Substitutions in a minibinder against an Aureobasidium BTB domain protein

The target was a BTB domain-containing protein from Aureobasidium.

Target sequence: MASQLCDPSSVLVKIKEDGTTYIFELPREELCSLSPFFKTAFEGRFLEAQTGIMDMEDVSVELFGDFARWIATDQLQHHTLEDLVNLYVLADKFDIRVLREAITDELTTECFKPDFDVPDWKVIWFMMENIPKCYPIHSLLATAVARVLWHEVERLEGLPYGFGVRVKSNLDKPYGLCDECFSQDESHDTSEYCDHFFDQSSDFDPRHYHEVVPDNRG

Starting binder, 64 residues: GKYIISMEMTGLSDSARPFLVEPREPAPGERPMSEEELRELVREVAPPSSPETQERILEILRSL

The predicted pose of the binder on its target:
């Protein structure tokens, strides 16, 4: 017997912002395969599975738009650090590992450029408050900041406390720092940027900040 | 319905563009949109969407 509800190829996510309703159409099968959050909602026993419609609370239209664009294009280009951190929070909410890994890949590209400087403390604080400490983004950002502050350790006091501790632990041997820069050779040019640091990034593997598959052994 | 509905696809250069929906109360002497007017609006704005998806969009518009 045919169901009264069709099983559409798309789902609709509604976001109400400032009295306006925004309706995002997303591919059902892809979304559910990527996200246990959406799979539970659209393939379970909840109303959303019957209607194909979900009300999304506490997510801005702009942020969800960034997510929807990634679903459509598989690309994260043109995002600020703050945008990527916010998208990581959303990727955690939706439990989409491949998105979290794409974000750390993009952050690695942006955070290890010669002109990278310490992010606004509010962005760092937001990451600390909203992203579980077990996720690699914390180590990624702490390493990137350690590479900036390596010769300016007095600036550690301007960081949120818990993050500053993590940065400090990375100052001993920051991942991706060339041996000359790490040895603190005083003959080395330390003005703002170390060419070896960024030119030697070929040893840098952005998958370093991907998530480890749990070891099943207790 | 109770409203006049405007609906449009947002973002001309964005690969994943949501539909923007704004209900307003009818002005004096103006009537709420009929069912057929709502269907035509959805058909005009959401042609890439399947007929099934267009029906679900229409349900949203009815529920505003």
């Amino acid at each position: 017997m045919a169901s009264q509800l069709c099983d559409p190829s798309s789902v609709l996510v509604k976001i109400k912002e400032d009295g306006t309703t925004y309706i995002f159409e997303l591919p059902r099968e892809e979304l559910c395969s990527l996200s246990p959050f959406f799979k539970t909602a659209f393939e379970g026993r909840f109303l959303e599975a019957q209607t194909g419609i979900m009300d999304m609370e506490d997510v801005s239209v702009e942020l969800f738009g960034d997510f929807a664009r990634w679903i459509a294009t598989d690309q994260l280009q043109h995002h600020t650090l703050e945008d990527l951190v916010n998208l990581y929070v959303l990727a955690d909410k939706f439990d989409i590992r491949v998105l979290r890994e794409a974000i750390t890949d993009e952050l690695t590209t942006e955070c290890f450029k010669p002109d990278f400087d310490v992010p606004d403390w509010k962005v760092i604080w937001f990451m600390m408050e909203n992203i579980p400490k077990c996720y690699p983004i914390h180590s990624l950002l702490a390493t990137a900041v350690a590479r900036v502050l390596w010769h300016e350790v007095e600036r550690l006091e301007g960081l949120p406390y818990g993050f500053g501790v993590r940065v400090k632990s990375n100052l001993d041997k920051p991942y991706g720092l060339c041996d000359e820069c790490f040895s603190q050779d005083e003959s080395h040019d330390t003005s703002e940027y170390c060419d070896h640091f960024f030119d030697q990034s070929s040893d840098f593997d952005p998958r370093h900040y991907h998530e480890v598959v749990p070891d099943n052994r207790g | 319905g109770k409203y006049i509905i405007s609906m449009e696809m947002t973002g001309l250069s964005d690969s994943a563009r949501p539909f923007l929906v704004e209900p307003r109360e009818p002005a004096p002497g103006e009537r709420p949109m009929s069912e057929e007017e709502l269907r035509e609006l959805v058909r005009e704005v959401a042609p890439p969407s399947s007929p099934e998806t267009q029906e679900r969009i229409l349900e949203i518009l009815r529920s505003l």

The site comprised the target's T20–L26 strand and neighbouring surface, including P8, L12, T51–I53 and helical residues A68–T73. The binder paired its second strand with that strand and laid its second helix alongside. All structures and outcomes here were computed, with no affinity measured. The reference was the best design so far.

Round 1. With L20F, predicted affinity fell sharply. Leucine and phenylalanine both packed against target T20 and Y22, so the contacts did not explain the loss, though a rigid ring may have fitted this strand position poorly. The starting design remained the reference.

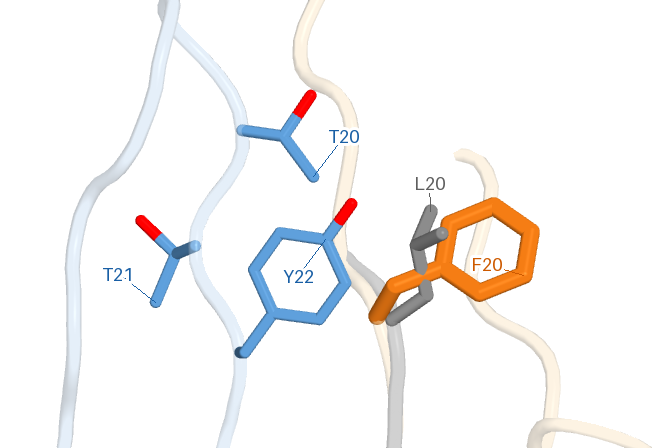
L20F beside target T20, T21 and Y22, with the old side chain gray, the new one orange and target residues blue. Dashes in these pictures mark polar contacts in a single prediction; the text follows the consensus of the predictions, so the two can differ.

Round 2. V21Q/R56I greatly reduced predicted binding, and the variant could not be placed reliably. In the reference, binder V21 made a backbone hydrogen bond to target T21 and packed on T21 and I23, while binder R56 hydrogen-bonded to the target backbone at C6 and T51. Either substitution could have been responsible, and both were dropped.

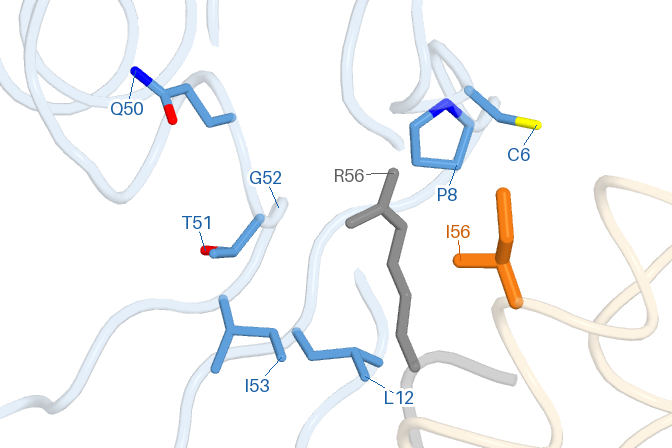
R56I near target P8, L12 and T51, with the variant overlaid on the earlier pose.

Round 3. The S15K change increased predicted affinity. The loop serine had only grazed target A72 and T73. Lysine reached further, forming a salt bridge with target E30, hydrogen-bonding to the I71 backbone and packing on A72. Binder R17 also gained a backbone hydrogen bond and a salt bridge with target E25, while binder P18 and E22 lost some packing. The benefit may have come partly from this resettling of the strand. The variant became the reference.

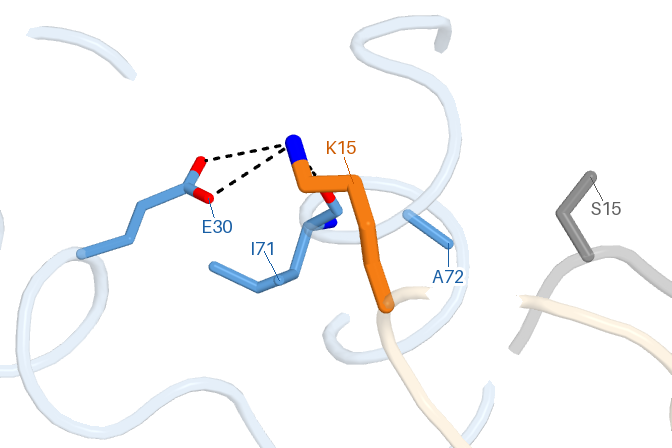
S15K with target E30, I71 and A72, the old binder overlaid on the new pose.

Round 4. With L64R, modelled affinity dropped steeply. The terminal leucine had scarcely met target T21, and arginine brought a positive charge close to target K16. Repulsion was a plausible cause, and leucine was kept.

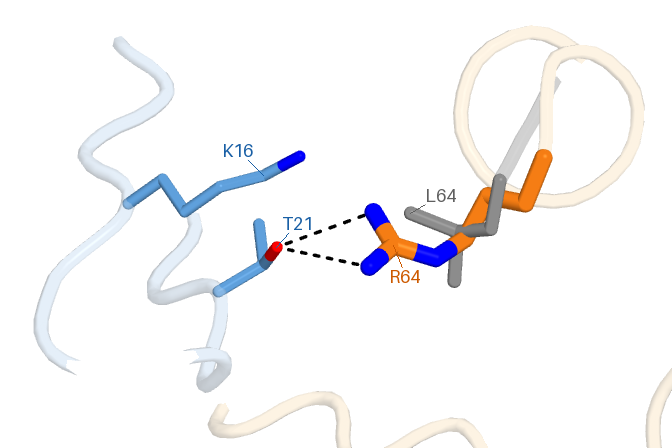
L64R near target K16 and T21.

Round 5. R17H reduced predicted binding. Histidine preserved the backbone hydrogen bond and packing with target E25, but replaced the salt bridge with a hydrogen bond. A shorter, mostly neutral side chain was probably a poorer partner for the carboxylate, and arginine stayed.

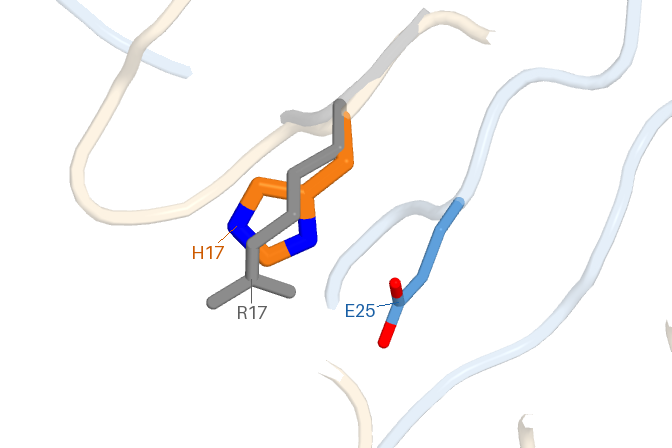
R17H beside target E25.

Round 6. The S13D/E22K change decreased computed affinity. Binder D13 formed a salt bridge with target R69, where serine had only brushed A72, and binder K22 packed on target T20, which glutamate had hardly reached. These apparent gains did not account for the decline, and the pair was discarded.

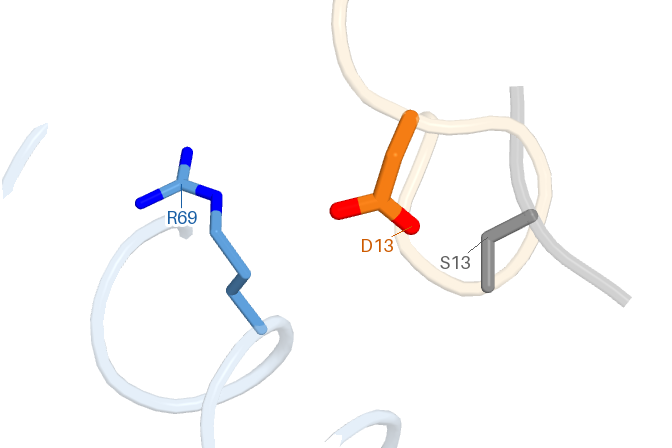
S13D with target R69, the old binder overlaid on the new pose.

Round 7. With A16I/E52W, predicted affinity stayed about the same. Isoleucine extended binder position 16 from target A68 alone to L26, I71 and A72 as well. Tryptophan packed on target T51 and G52, whereas glutamate had skimmed C6 and D7. The extra hydrophobic contact brought no clear net benefit, so the reference was unchanged.

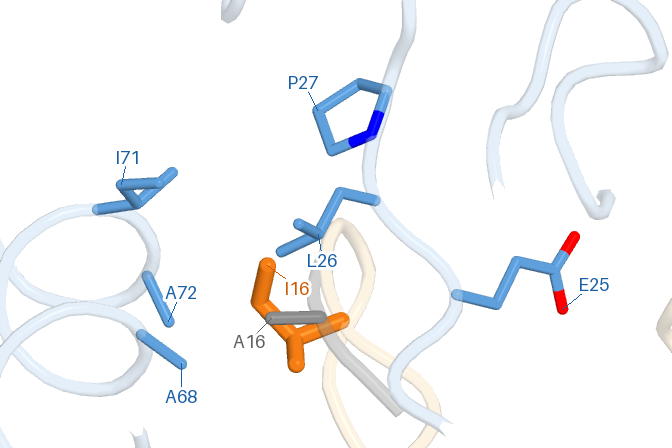
A16I among target L26, A68, I71 and A72.

Round 8. F19Y/R56M boosted predicted binding. Tyrosine kept the backbone pairing and packing with target I23 and added a hydrogen bond to E25. Binder R56 had bonded to the target backbone but also lay near the like charge of target R28. Methionine gave up those bonds, removed the charge and packed on target P8, V11, L12, G52 and I53, a largely nonpolar patch suited to a flexible hydrophobic chain. Either substitution could have helped, and both entered the reference.

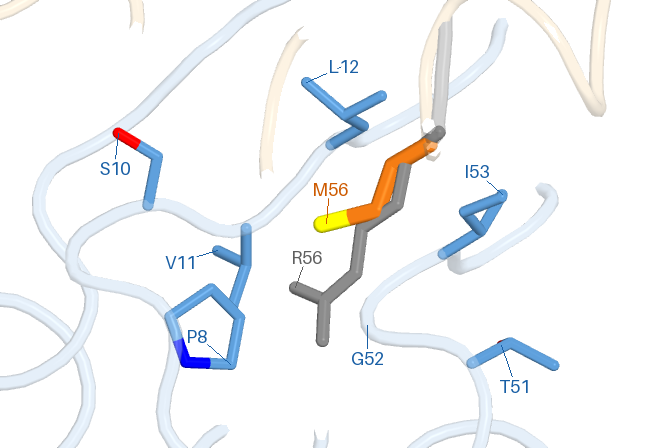
R56M against target P8, V11, L12, G52 and I53.

Round 9. The V21T change greatly decreased predicted affinity and left the binding pose uncertain. Threonine is close to valine in shape but has a hydroxyl in place of one methyl. This suggested that the packing against target T21 and I23 needed a nonpolar side chain, consistent with round 2. Valine was retained.

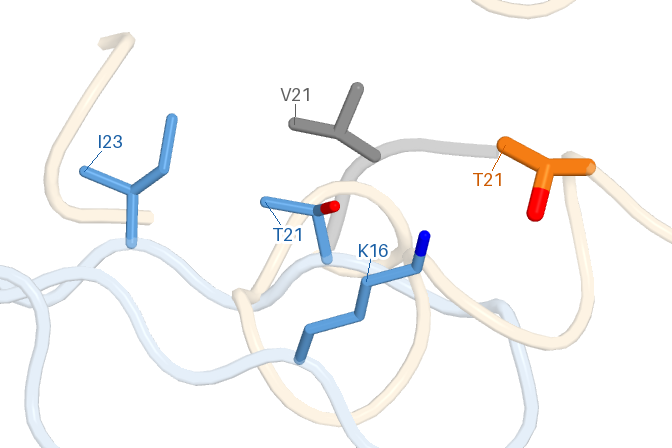
V21T near target T21 and I23, with the variant overlaid on the earlier pose.

Round 10. With R17W/T53L, modelled affinity decreased. Tryptophan lost all of arginine's interactions with target E25 and lay against R69 instead, and binder K15 lost its hold on target E30, I71 and A72. Leucine at binder position 53 kept the contact with target E25 and exchanged S10 for L12. Losing arginine fitted round 5 as an explanation, although T53L was not isolated. Neither was kept.

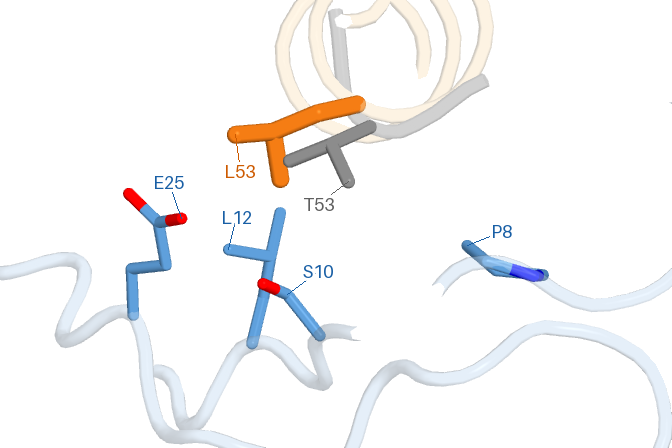
T53L near target S10, L12 and E25.

Round 11. P18Y strengthened predicted binding. Proline had packed only on target F24, while tyrosine covered both Y22 and F24. An aromatic ring probably suited these two aromatic neighbours, and replacing proline may also have eased the strand's geometry. Binder L12, S13 and E22 gained contacts with target A68, A72 and T20 respectively, while binder A16 left A68. This became the reference.

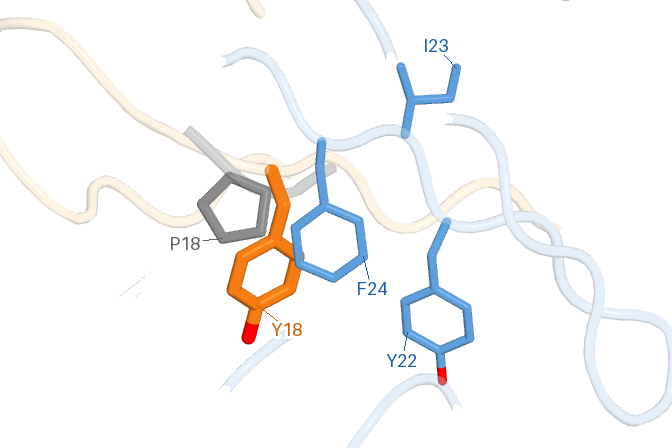
P18Y beside target Y22, I23 and F24.

Round 12. The Y18N change lowered predicted affinity. Asparagine touched target F24 but not Y22, and binder L12 and S13 lost their new contacts. Like proline, it seemed too small to span both rings. Tyrosine stayed.

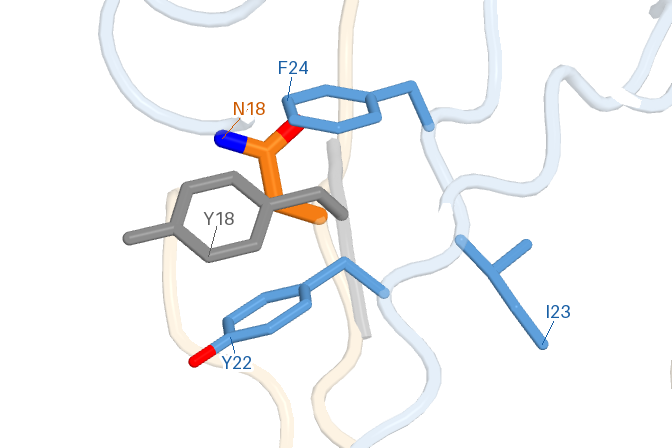
Y18N beside target Y22, I23 and F24.

Round 13. With R17F/V21N, computed affinity fell sharply. Both positions kept their backbone hydrogen bonds, but phenylalanine lost the salt bridge to target E25 and asparagine lost the packing on target T21 and I23. Strand pairing alone appeared insufficient. Both losses echoed earlier rounds, though their shares could not be separated, and the reference stood.

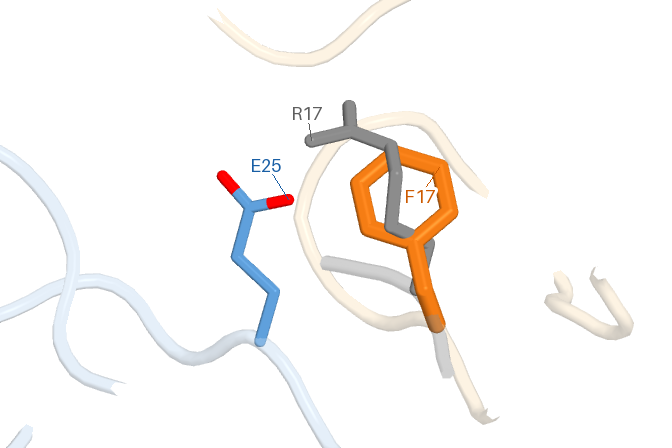
R17F beside target E25.

Round 14. Y18F/E22R greatly weakened predicted binding. Phenylalanine still packed on target Y22 and F24, and arginine still packed on target T20, so the contacts offered no explanation. The missing hydroxyl or the charge reversal could have mattered; round 6 had also put a positive charge at binder position 22. Both substitutions were dropped.

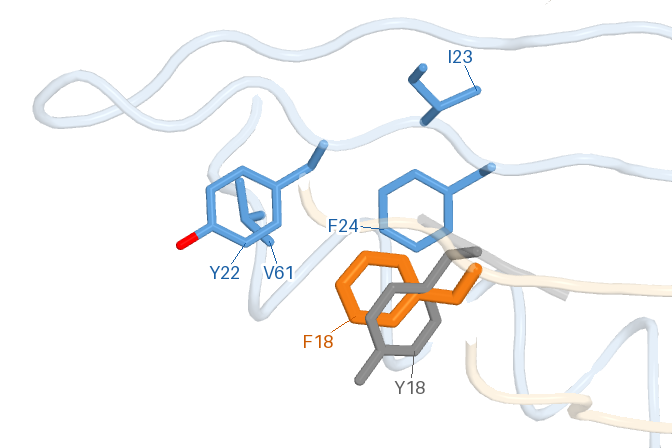
Y18F near target Y22, F24 and V61.

Round 15. The L20G/L64K change greatly decreased modelled affinity. Glycine removed nearly all the packing on target T20 and Y22, and its flexibility may have loosened the strand. Lysine packed on and hydrogen-bonded to target T21, but again placed a positive charge at the binder's terminus. Binder M56 also lost contact with target I53. Neither substitution could be singled out, and neither was kept.

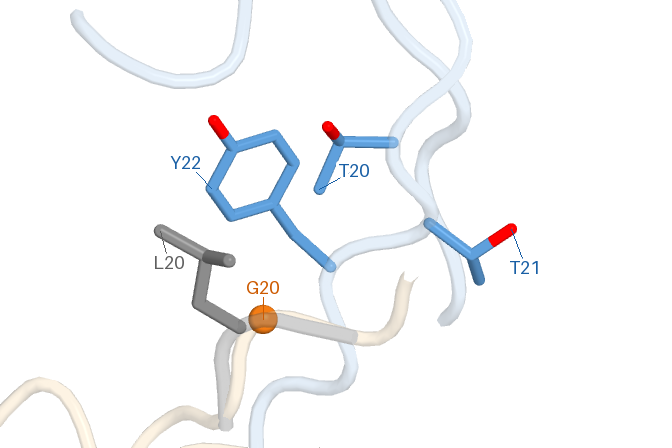
L20G beside target T20, T21 and Y22.

Round 16. With S49D, predicted affinity decreased. The loop serine had hydrogen-bonded to target E25, while aspartate made no stable contact with the target. Replacing a hydrogen-bond donor with a second carboxylate probably disfavored that approach. Serine stayed.

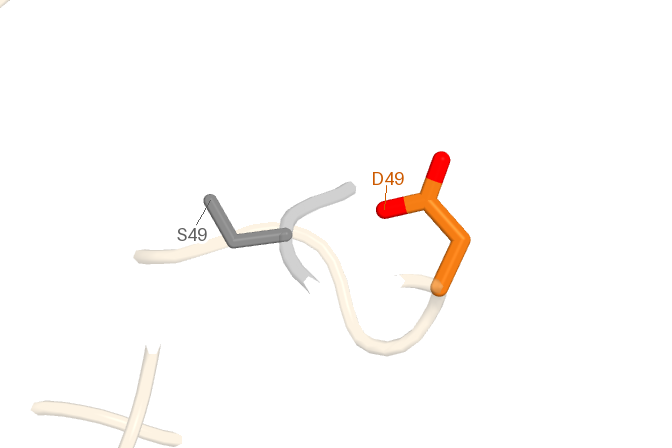
S49D, the old binder overlaid on the new pose, with no target residue close enough to be drawn.

Round 17. E22D left predicted binding essentially as it was. The shorter side chain kept its negative charge and traded packing on target T20 for a hydrogen bond to it. Either acid seemed acceptable, and the reference kept glutamate.

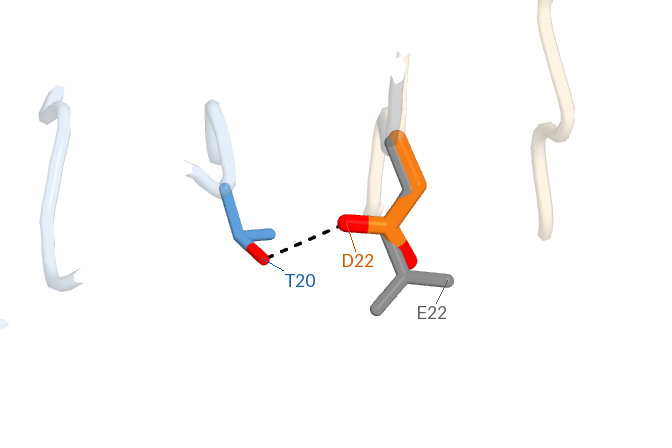
E22D beside target T20.

The best design was the round 11 variant, carrying S15K/P18Y/F19Y/R56M. Its predicted binding was far better than the starting design's, and its interface was modelled with confidence.

Final binder: GKYIISMEMTGLSDKARYYLVEPREPAPGERPMSEEELRELVREVAPPSSPETQEMILEILRSL

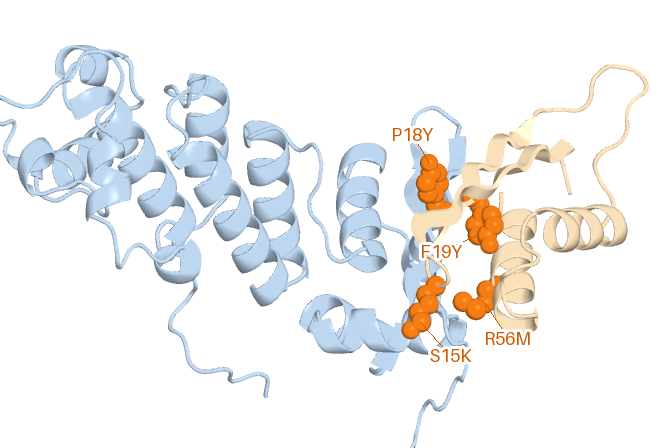
The final complex, with the target pale blue, the binder pale orange and side chains that differ from the start as orange spheres.

For this target, the predictions favored a binder strand whose positions 17, 19 and 21 paired with the target backbone at E25, I23 and T21. Along it they preferred arginine at 17 for the salt bridge, tyrosine at 18 across target Y22 and F24, leucine at 20 and nonpolar valine at 21. Target E25 was a hub, also accepting hydrogen bonds from binder Y19 and S49. On the helix, binder M56 and I60 covered the hydrophobic patch around target L12 and I53, although M56 and Y19 were only tested together. Lysine was favored at binder position 15, but in the final model it packed on target P27, so its earlier salt bridge may not have been essential.

The predictions argued against polar residues at binder position 21, replacing R17, a small side chain at 18, phenylalanine at 20, aspartate at 49 and arginine at 64. Glycine at 20, lysine at 64 and positive charge at 22 were also suspect, on evidence from paired substitutions only.